# Mutating an antibody Fv against an ATP12 family chaperone

The target, a bacterial ATP12 family chaperone protein or one domain of it: ASKIALPKRFYANVSVAPRDDAFAILLDGRPVRTPRQSPLALPTREAADLVAEEWRAQAELIDPSTMPVTRLVNAAIDEGSI

The starting antibody Fv: VH: QVQLVQSGAEVKKPGSSVKVSCKASGGNFYMYNISWVRQAPGQGLEWMGWIEPLFQVTNYAQKFQGRVIITADESSNTAYMELNSLKSEDTAVYYCAKNLARDADDKSADDDEDTEIWGQGTMVTVSS VL: DIVLTQTPLSLPVSLGDQASISCRSSQSVVDSKGNTYLHWYLQKPGQSPKLLIYKVSNRASGVPDRFSGSGSGTDFTLKISRVEAEDLGVYFCSQNFSPTSYTFGAGTKLELK

Co-folded model of the target and the binder:
């Protein structure tokens, strides 16, 4: 009753691609965006790879509790810090 | 094409609560955020808050903090807005909207992620 | 909150006229990368608002080129080069610069003389 069903994983492939002076996360070639709908992009490939690894590691369901780096980066971008 | 269909009109007494639903079809519900905006009769638009369904991230306008609860159910692609402790001044049409991506431009305007779609509105009347 | 002040609040026109609507923000809506988060909507009677112009000057899909937006700093303008009957309604400017505060101007009613 208090549980929220986790979303089903809707993507097969996760990649990192250059975007301006940053590195964007792509799901099946489409850019991921933050909750405020800004690009999810990191200043270094190493940082982007950490985020991409979280998306890649999801199983049949997407579990946000296993994605702390993505959540931190989303918050940082949406608060105007990157 | 993304569509947002809202629940029907409601008449409520002061002090009660209302919960309006907003069902999305088309597009990818997990990739949106959903805003709630209201409009009192003959008045302007007032943003109430938004939710991003995948991470359940919410933000509320200060005016509604403590009275509004915005939720989303990914299994049914539905967002909800609940407003508590209703007063007559809460009489309004309540809209949900899928907001345009913040990096949108002319070159990306046709992308589903780069479109802005509004629901049809739900009239909530608060009267004794 | 960022206050958006629209002028005029009512704009009577004849069909074919040029119309101009002003929106002034109480503070900057420009981020550190130069993006300006000032948008325009049209609401026709009995309808939901519809996005016309985003980020000052970009027309939303399907919006005719008689609509144009301009401005810088805190002063912004929406222009309609030749008003048609379908353009009548209430125009709102809006801003979503702040992550926790989206605001709208009070609206400008474009109506026939």

The site is mostly loops. P7, F10, I62, P64 and M67 offer nonpolar surface, along with W55 from a helix. Another stretch presents R30, R33, P35, R36 and Q37, and a strand adds R19. Target residues have no prefix, while H: and L: mark the antibody's heavy and light chains, each numbered sequentially.

All structures and binding effects here come from a computer model, not from measurement. Each round mutates the parent, meaning the best design so far.

## The heavy-chain loops at F10, W55 and P35

Round 1 tries H:Y30H/H:L54E, and predicted affinity falls sharply. In the parent, H:Y30 rests against P7 and F10, while H:L54 sits among P7, W55 and I62. The variant cannot be placed reliably, so its contacts are unknown. Putting a charged glutamate among nonpolar side chains is a likely cost, though the histidine may contribute too.

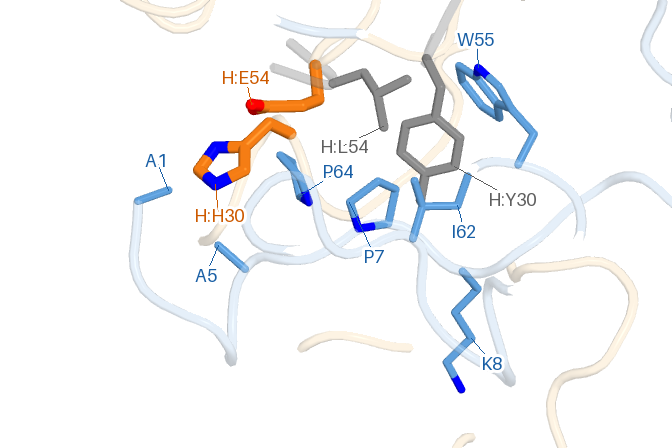
H:L54E and H:Y30H near P7, K8, W55 and I62, with old side chains in gray, new ones in orange and target residues in blue. The close-ups each come from a single predicted structure, whose polar contacts are dashed; the text goes by what most predictions agree on, which may be fewer bonds.

With H:Y30K/H:F55D, round 2 ranks far worse. The parent's H:F55, in CDR-H2, lies against W55, P64, M67, T70 and R71. The model finds no dependable pose for the variant, but a short, charged aspartate seems a poor substitute for a ring that covers so much surface.

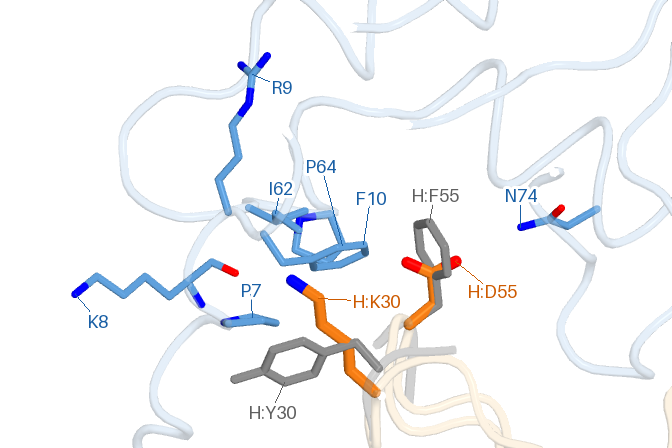
H:F55D and H:Y30K, overlaid on the parent's pose, with P7, F10, I62 and P64.

In round 3, H:N33Y/L:Y102R underperforms badly in silico. H:N33 in CDR-H1 hydrogen-bonds to the backbone of P35. Tyrosine bonds to the T34 backbone instead and presses against R33, P35 and Q37, while L:R102 loses its predecessor's faint touch on R36. Some contacts form elsewhere, but H:F55 leaves T70 and R71, suggesting that the new side chains fit at the expense of existing packing.

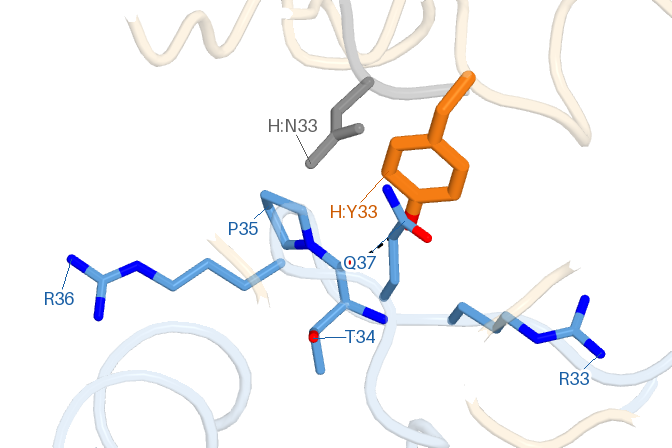
H:N33Y beside the target loop from R33 to Q37.

Round 4 brings H:M31L/H:L100R, and the modelled interaction gets stronger. Leucine at H:31 keeps methionine's contact with F10, although the backbone hydrogen bond to Q37 disappears. In CDR-H3, H:L100 only grazes Q37, and arginine finds no lasting partner. H:R102 and H:D103 also lose contacts, so the gain has no obvious structural explanation. Perhaps the less flexible leucine suits F10. Both mutations pass into the new parent.

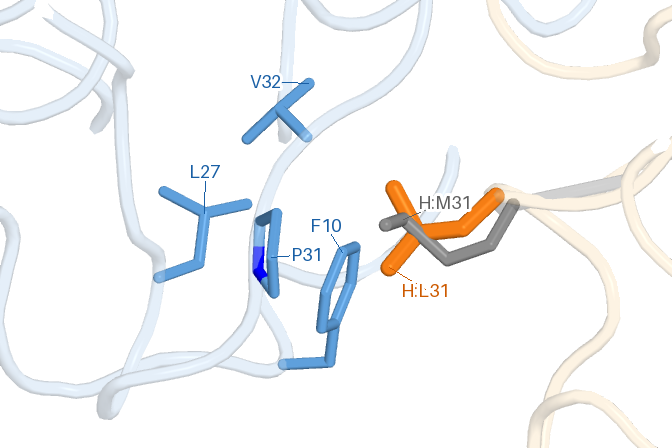
H:M31L with F10, L27, P31 and V32.

H:L31F/H:F55L lowers predicted affinity in round 5. Phenylalanine at H:31 reaches R30 as well as F10, but leucine at H:55 holds only W55 and P64, giving up T70 and R71. The pose shifts, and H:L54 trades P7 and I62 for F10. Being nonpolar may not be enough at H:55, although the extra bulk at H:31 could also drive the shift.

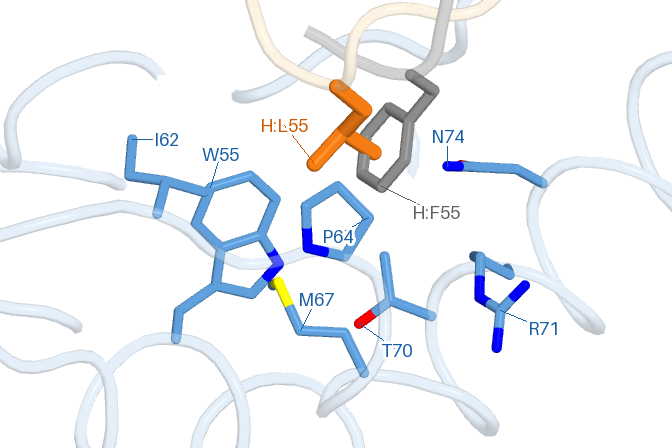
H:F55L among W55, P64, M67, T70 and R71.

## Around P35 and R30

Round 6 pairs H:E52Q with L:F97Y, and the modelled interaction gets much weaker. Glutamine lies against P35 just as glutamate does, and the CDR-L3 tyrosine meets I82, where phenylalanine has no stable contact. These contacts do not explain the drop. One possibility is that the negative charge at H:52 helps near this arginine-rich loop even without a salt bridge.

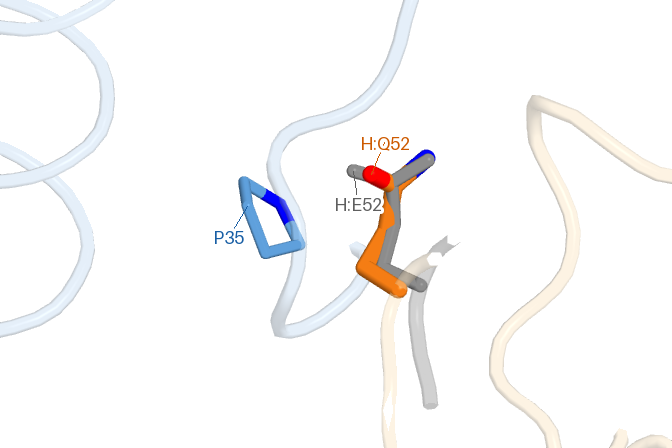
H:E52Q next to P35.

H:V57F/H:E113Y, in round 7, ranks far below the parent. H:V57 normally touches P35, and H:E113 forms a salt bridge with R30. No trustworthy pose emerges for the variant. Phenylalanine may crowd the proline, and tyrosine cannot replace the charge pairing, but the two effects cannot be separated.

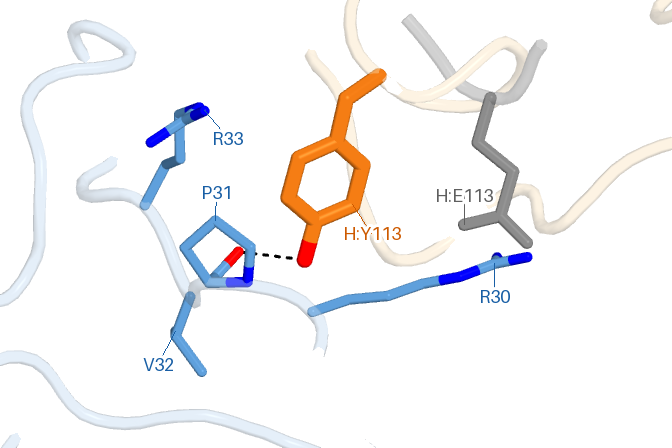
H:E113Y with R30, P31, V32 and R33.

In round 8, H:Y30F/H:L31Y underperforms in silico. Without its hydroxyl, the ring at H:30 keeps P7 but loses F10. Tyrosine at H:31 retains F10 and adds R30, much as phenylalanine does in round 5. Salt bridges also appear from H:D112 to R30 and from H:E113 to R33, a reminder that added contacts need not improve a design.

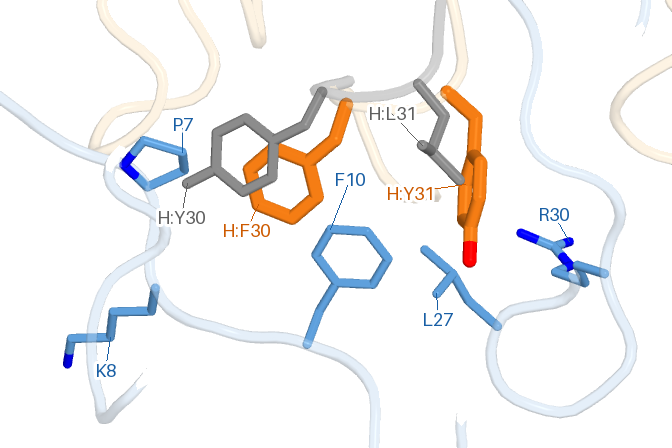
H:L31Y and H:Y30F near P7, F10, L27 and R30.

## CDR-H2 and the two CDR3 loops

Round 9 introduces H:F55R/H:D105H, and predicted affinity drops steeply. Replacing H:D105 removes a negative charge close to D20, which should ease repulsion. However, arginine at H:55 puts a positive charge where the parent's ring meets W55, P64, T70 and the likewise positive R71. That mismatch is a plausible cause, though the variant's pose is too uncertain to confirm it.

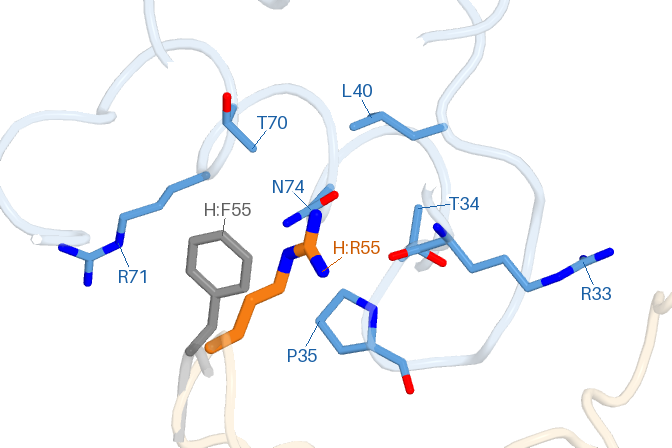
H:F55R, superimposed on the parent's pose, with P35, T70, R71 and N74.

The pair in round 10, H:L31F/H:D103Y, ranks worse. Phenylalanine keeps leucine's F10 contact and adds nothing. H:D103 only brushes R33, Q37 and P39 in this parent, and tyrosine settles on none of them. H:A101 also leaves R33, while H:R100 now sits near that positive side chain. Losing an acid here may worsen the charge balance, and this is another setback involving an aromatic ring at H:31.

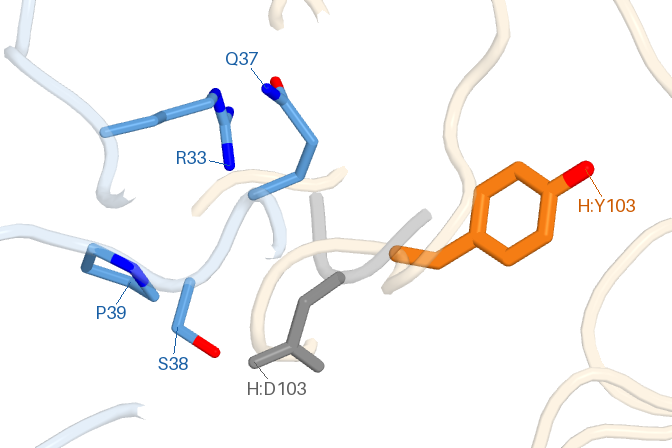
H:D103Y near R33, Q37, S38 and P39.

For round 11 the mutations are H:F55N/H:D105E, and the modelled interaction weakens greatly. Glutamate preserves the charge that sits near D20 in the parent, while asparagine removes the ring that meets W55 and P64. Again there is no reliable pose. Negative, positive and neutral polar replacements at H:55 have all accompanied large losses, which points to lost hydrophobic packing as the common cause.

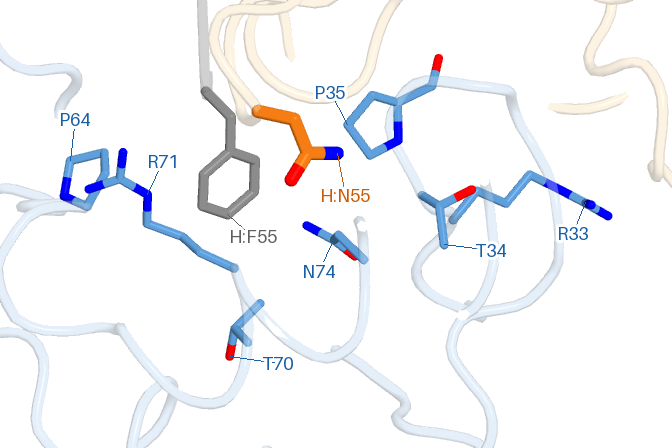
H:F55N, placed on the parent's pose, with P35, P64, T70 and R71.

Round 12 tests H:W50S/H:L54I, and predicted affinity falls. The broad ring of H:W50 covers P35 and R36, whereas serine makes no sustained contact. Isoleucine at H:54 keeps P7 and W55 but exchanges I62 for F10. New salt bridges from H:D110 to R30 and H:E113 to R33 apparently fail to compensate. The missing tryptophan surface is the more visible loss, though the change in branching may matter too.

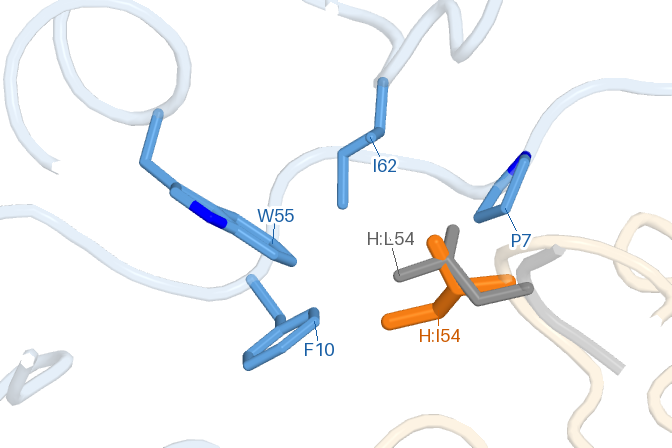
H:L54I among P7, F10, W55 and I62.

H:E52Q/L:N96D underperforms the parent in silico in round 13. Glutamine again keeps the P35 contact. L:N96 has no steady partner in this parent, while its aspartate replacement makes a backbone hydrogen bond to R36. H:R102 also comes against R36, bringing like charges together. The contacts give no clear answer, but both variants carrying H:E52Q do worse, hinting that the acid is useful.

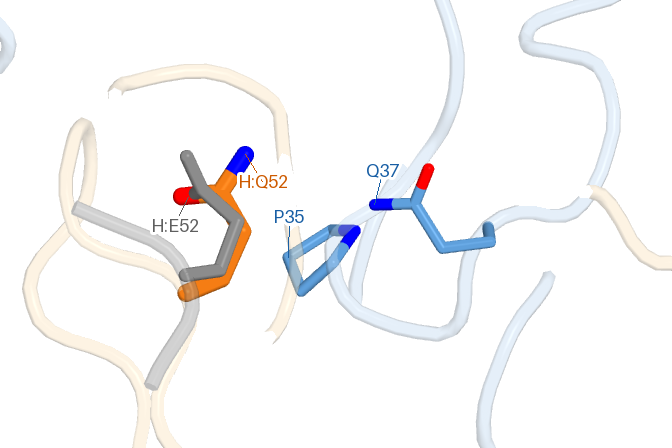
H:E52Q with P35 and Q37.

## The P7 to F10 stretch and the loop around Q37

In round 14, H:Y30R/H:R100L raises predicted affinity. Arginine at H:30 preserves tyrosine's packing against P7 and F10 and adds a hydrogen bond to the K8 backbone. Its long carbon chain can lie on nonpolar surface while its tip donates hydrogen bonds, which may explain the fit.

H:R100L restores the original leucine and its light touch on Q37, removing a positive charge from a loop that faces target arginines. Elsewhere, H:L31 gains a backbone hydrogen bond to Q37, and H:Q56 meets I4. Either mutation could be responsible, and both carry forward alongside H:M31L.

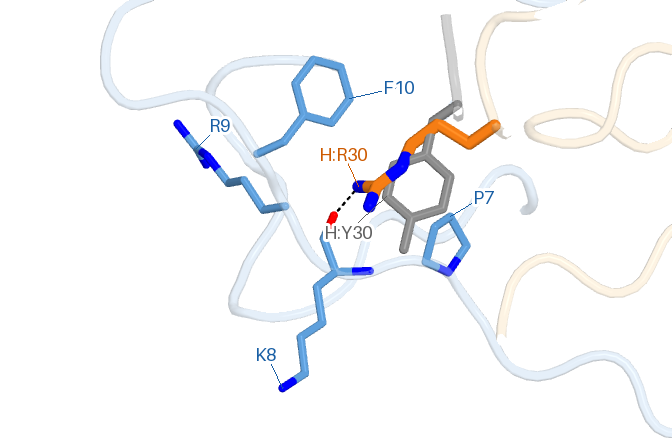
H:Y30R beside P7, K8, R9 and F10.

Round 15 makes H:D103N/L:N96F, and the modelled interaction gets weaker. In the current parent, H:D103 forms salt bridges with R19 and R33 and touches P39. Neutral asparagine instead contacts and hydrogen-bonds to S38. H:D105 takes over R19 and P39, but H:A101 loses R33. Phenylalanine at L:96 keeps the backbone bond to R36, so the lost charge looks the likelier cause.

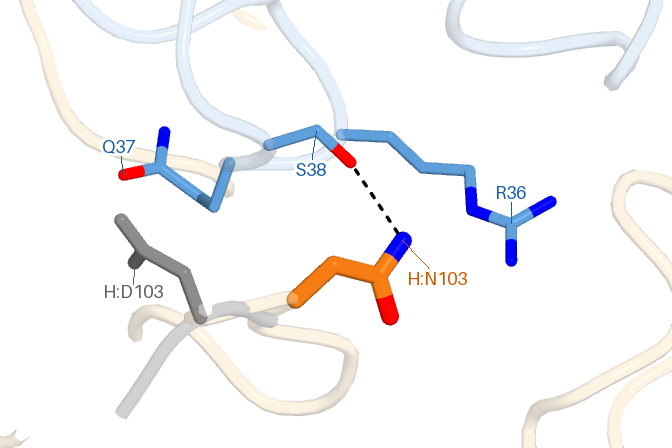
H:D103N with R36, Q37 and S38, the parent overlaid on the variant's pose.

With H:N33Q/L:Y102N, round 16 ranks about level with the parent, which stays in place. Glutamine retains Q37 but loses the hydrogen bond to the P35 backbone, and L:N102 gives up a marginal contact with R36. H:R30 also slips off P7, and L:P99 off R36. The P35 hydrogen bond therefore seems dispensable, so the drop in round 3 more likely reflects tyrosine's bulk or the added arginine.

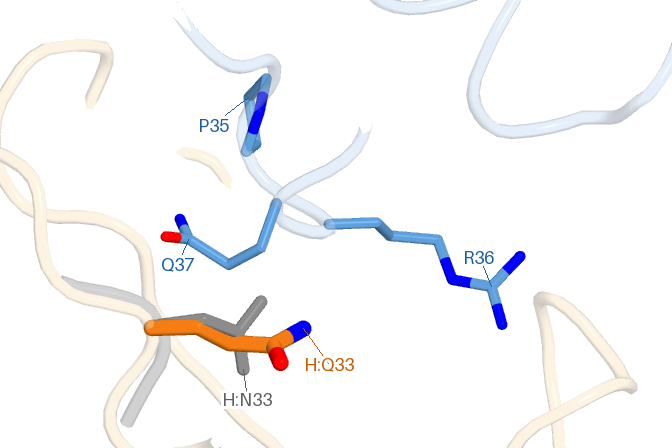
H:N33Q near P35, R36 and Q37.

## The whole interface

The best design comes from round 14 and ranks far better than the start. Because H:100 returns to leucine, its net mutations are just H:Y30R/H:M31L.

Its sequence: VH: QVQLVQSGAEVKKPGSSVKVSCKASGGNFRLYNISWVRQAPGQGLEWMGWIEPLFQVTNYAQKFQGRVIITADESSNTAYMELNSLKSEDTAVYYCAKNLARDADDKSADDDEDTEIWGQGTMVTVSS VL: DIVLTQTPLSLPVSLGDQASISCRSSQSVVDSKGNTYLHWYLQKPGQSPKLLIYKVSNRASGVPDRFSGSGSGTDFTLKISRVEAEDLGVYFCSQNFSPTSYTFGAGTKLELK

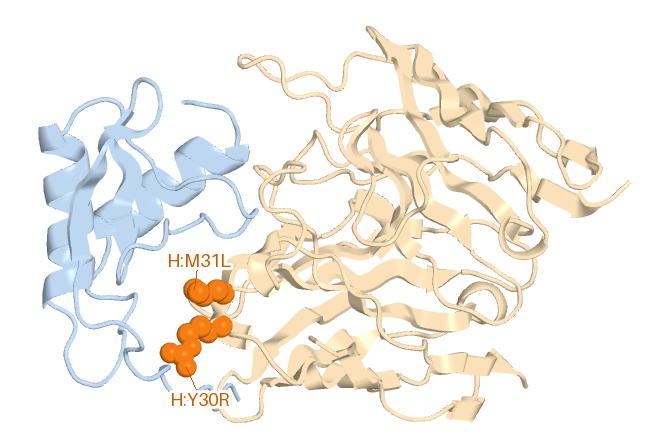
The final complex, with the target in pale blue, the antibody in pale orange and the side chains of H:R30 and H:L31 as orange spheres.

Mutations come in pairs throughout, so preferences at single positions are inferences. Most clearly, the predictions favor a hydrophobic CDR-H2: phenylalanine at H:55 against W55, P64, M67, T70 and R71, leucine at H:54 against P7, W55 and I62, and tryptophan at H:50 over P35 and R36. At F10 they favor leucine at H:31, together with an arginine at H:30 that both packs and reaches the K8 backbone.

Around the target's arginines, the predictions favor keeping acids. H:D103 pairs with R19 and R33, H:E113 with R30, and H:D114 with R33, while H:E52 lies against P35. CDR-L3 holds R36 largely through backbone hydrogen bonds, and either asparagine or glutamine appears acceptable at H:33.

The predictions argue against polar or smaller residues at H:55, an acid at H:54, a small residue at H:50, and neutralizing H:52, H:103 or H:113. They also discourage aromatic rings at H:31, H:33 and H:57, even where a larger side chain touches more of the target.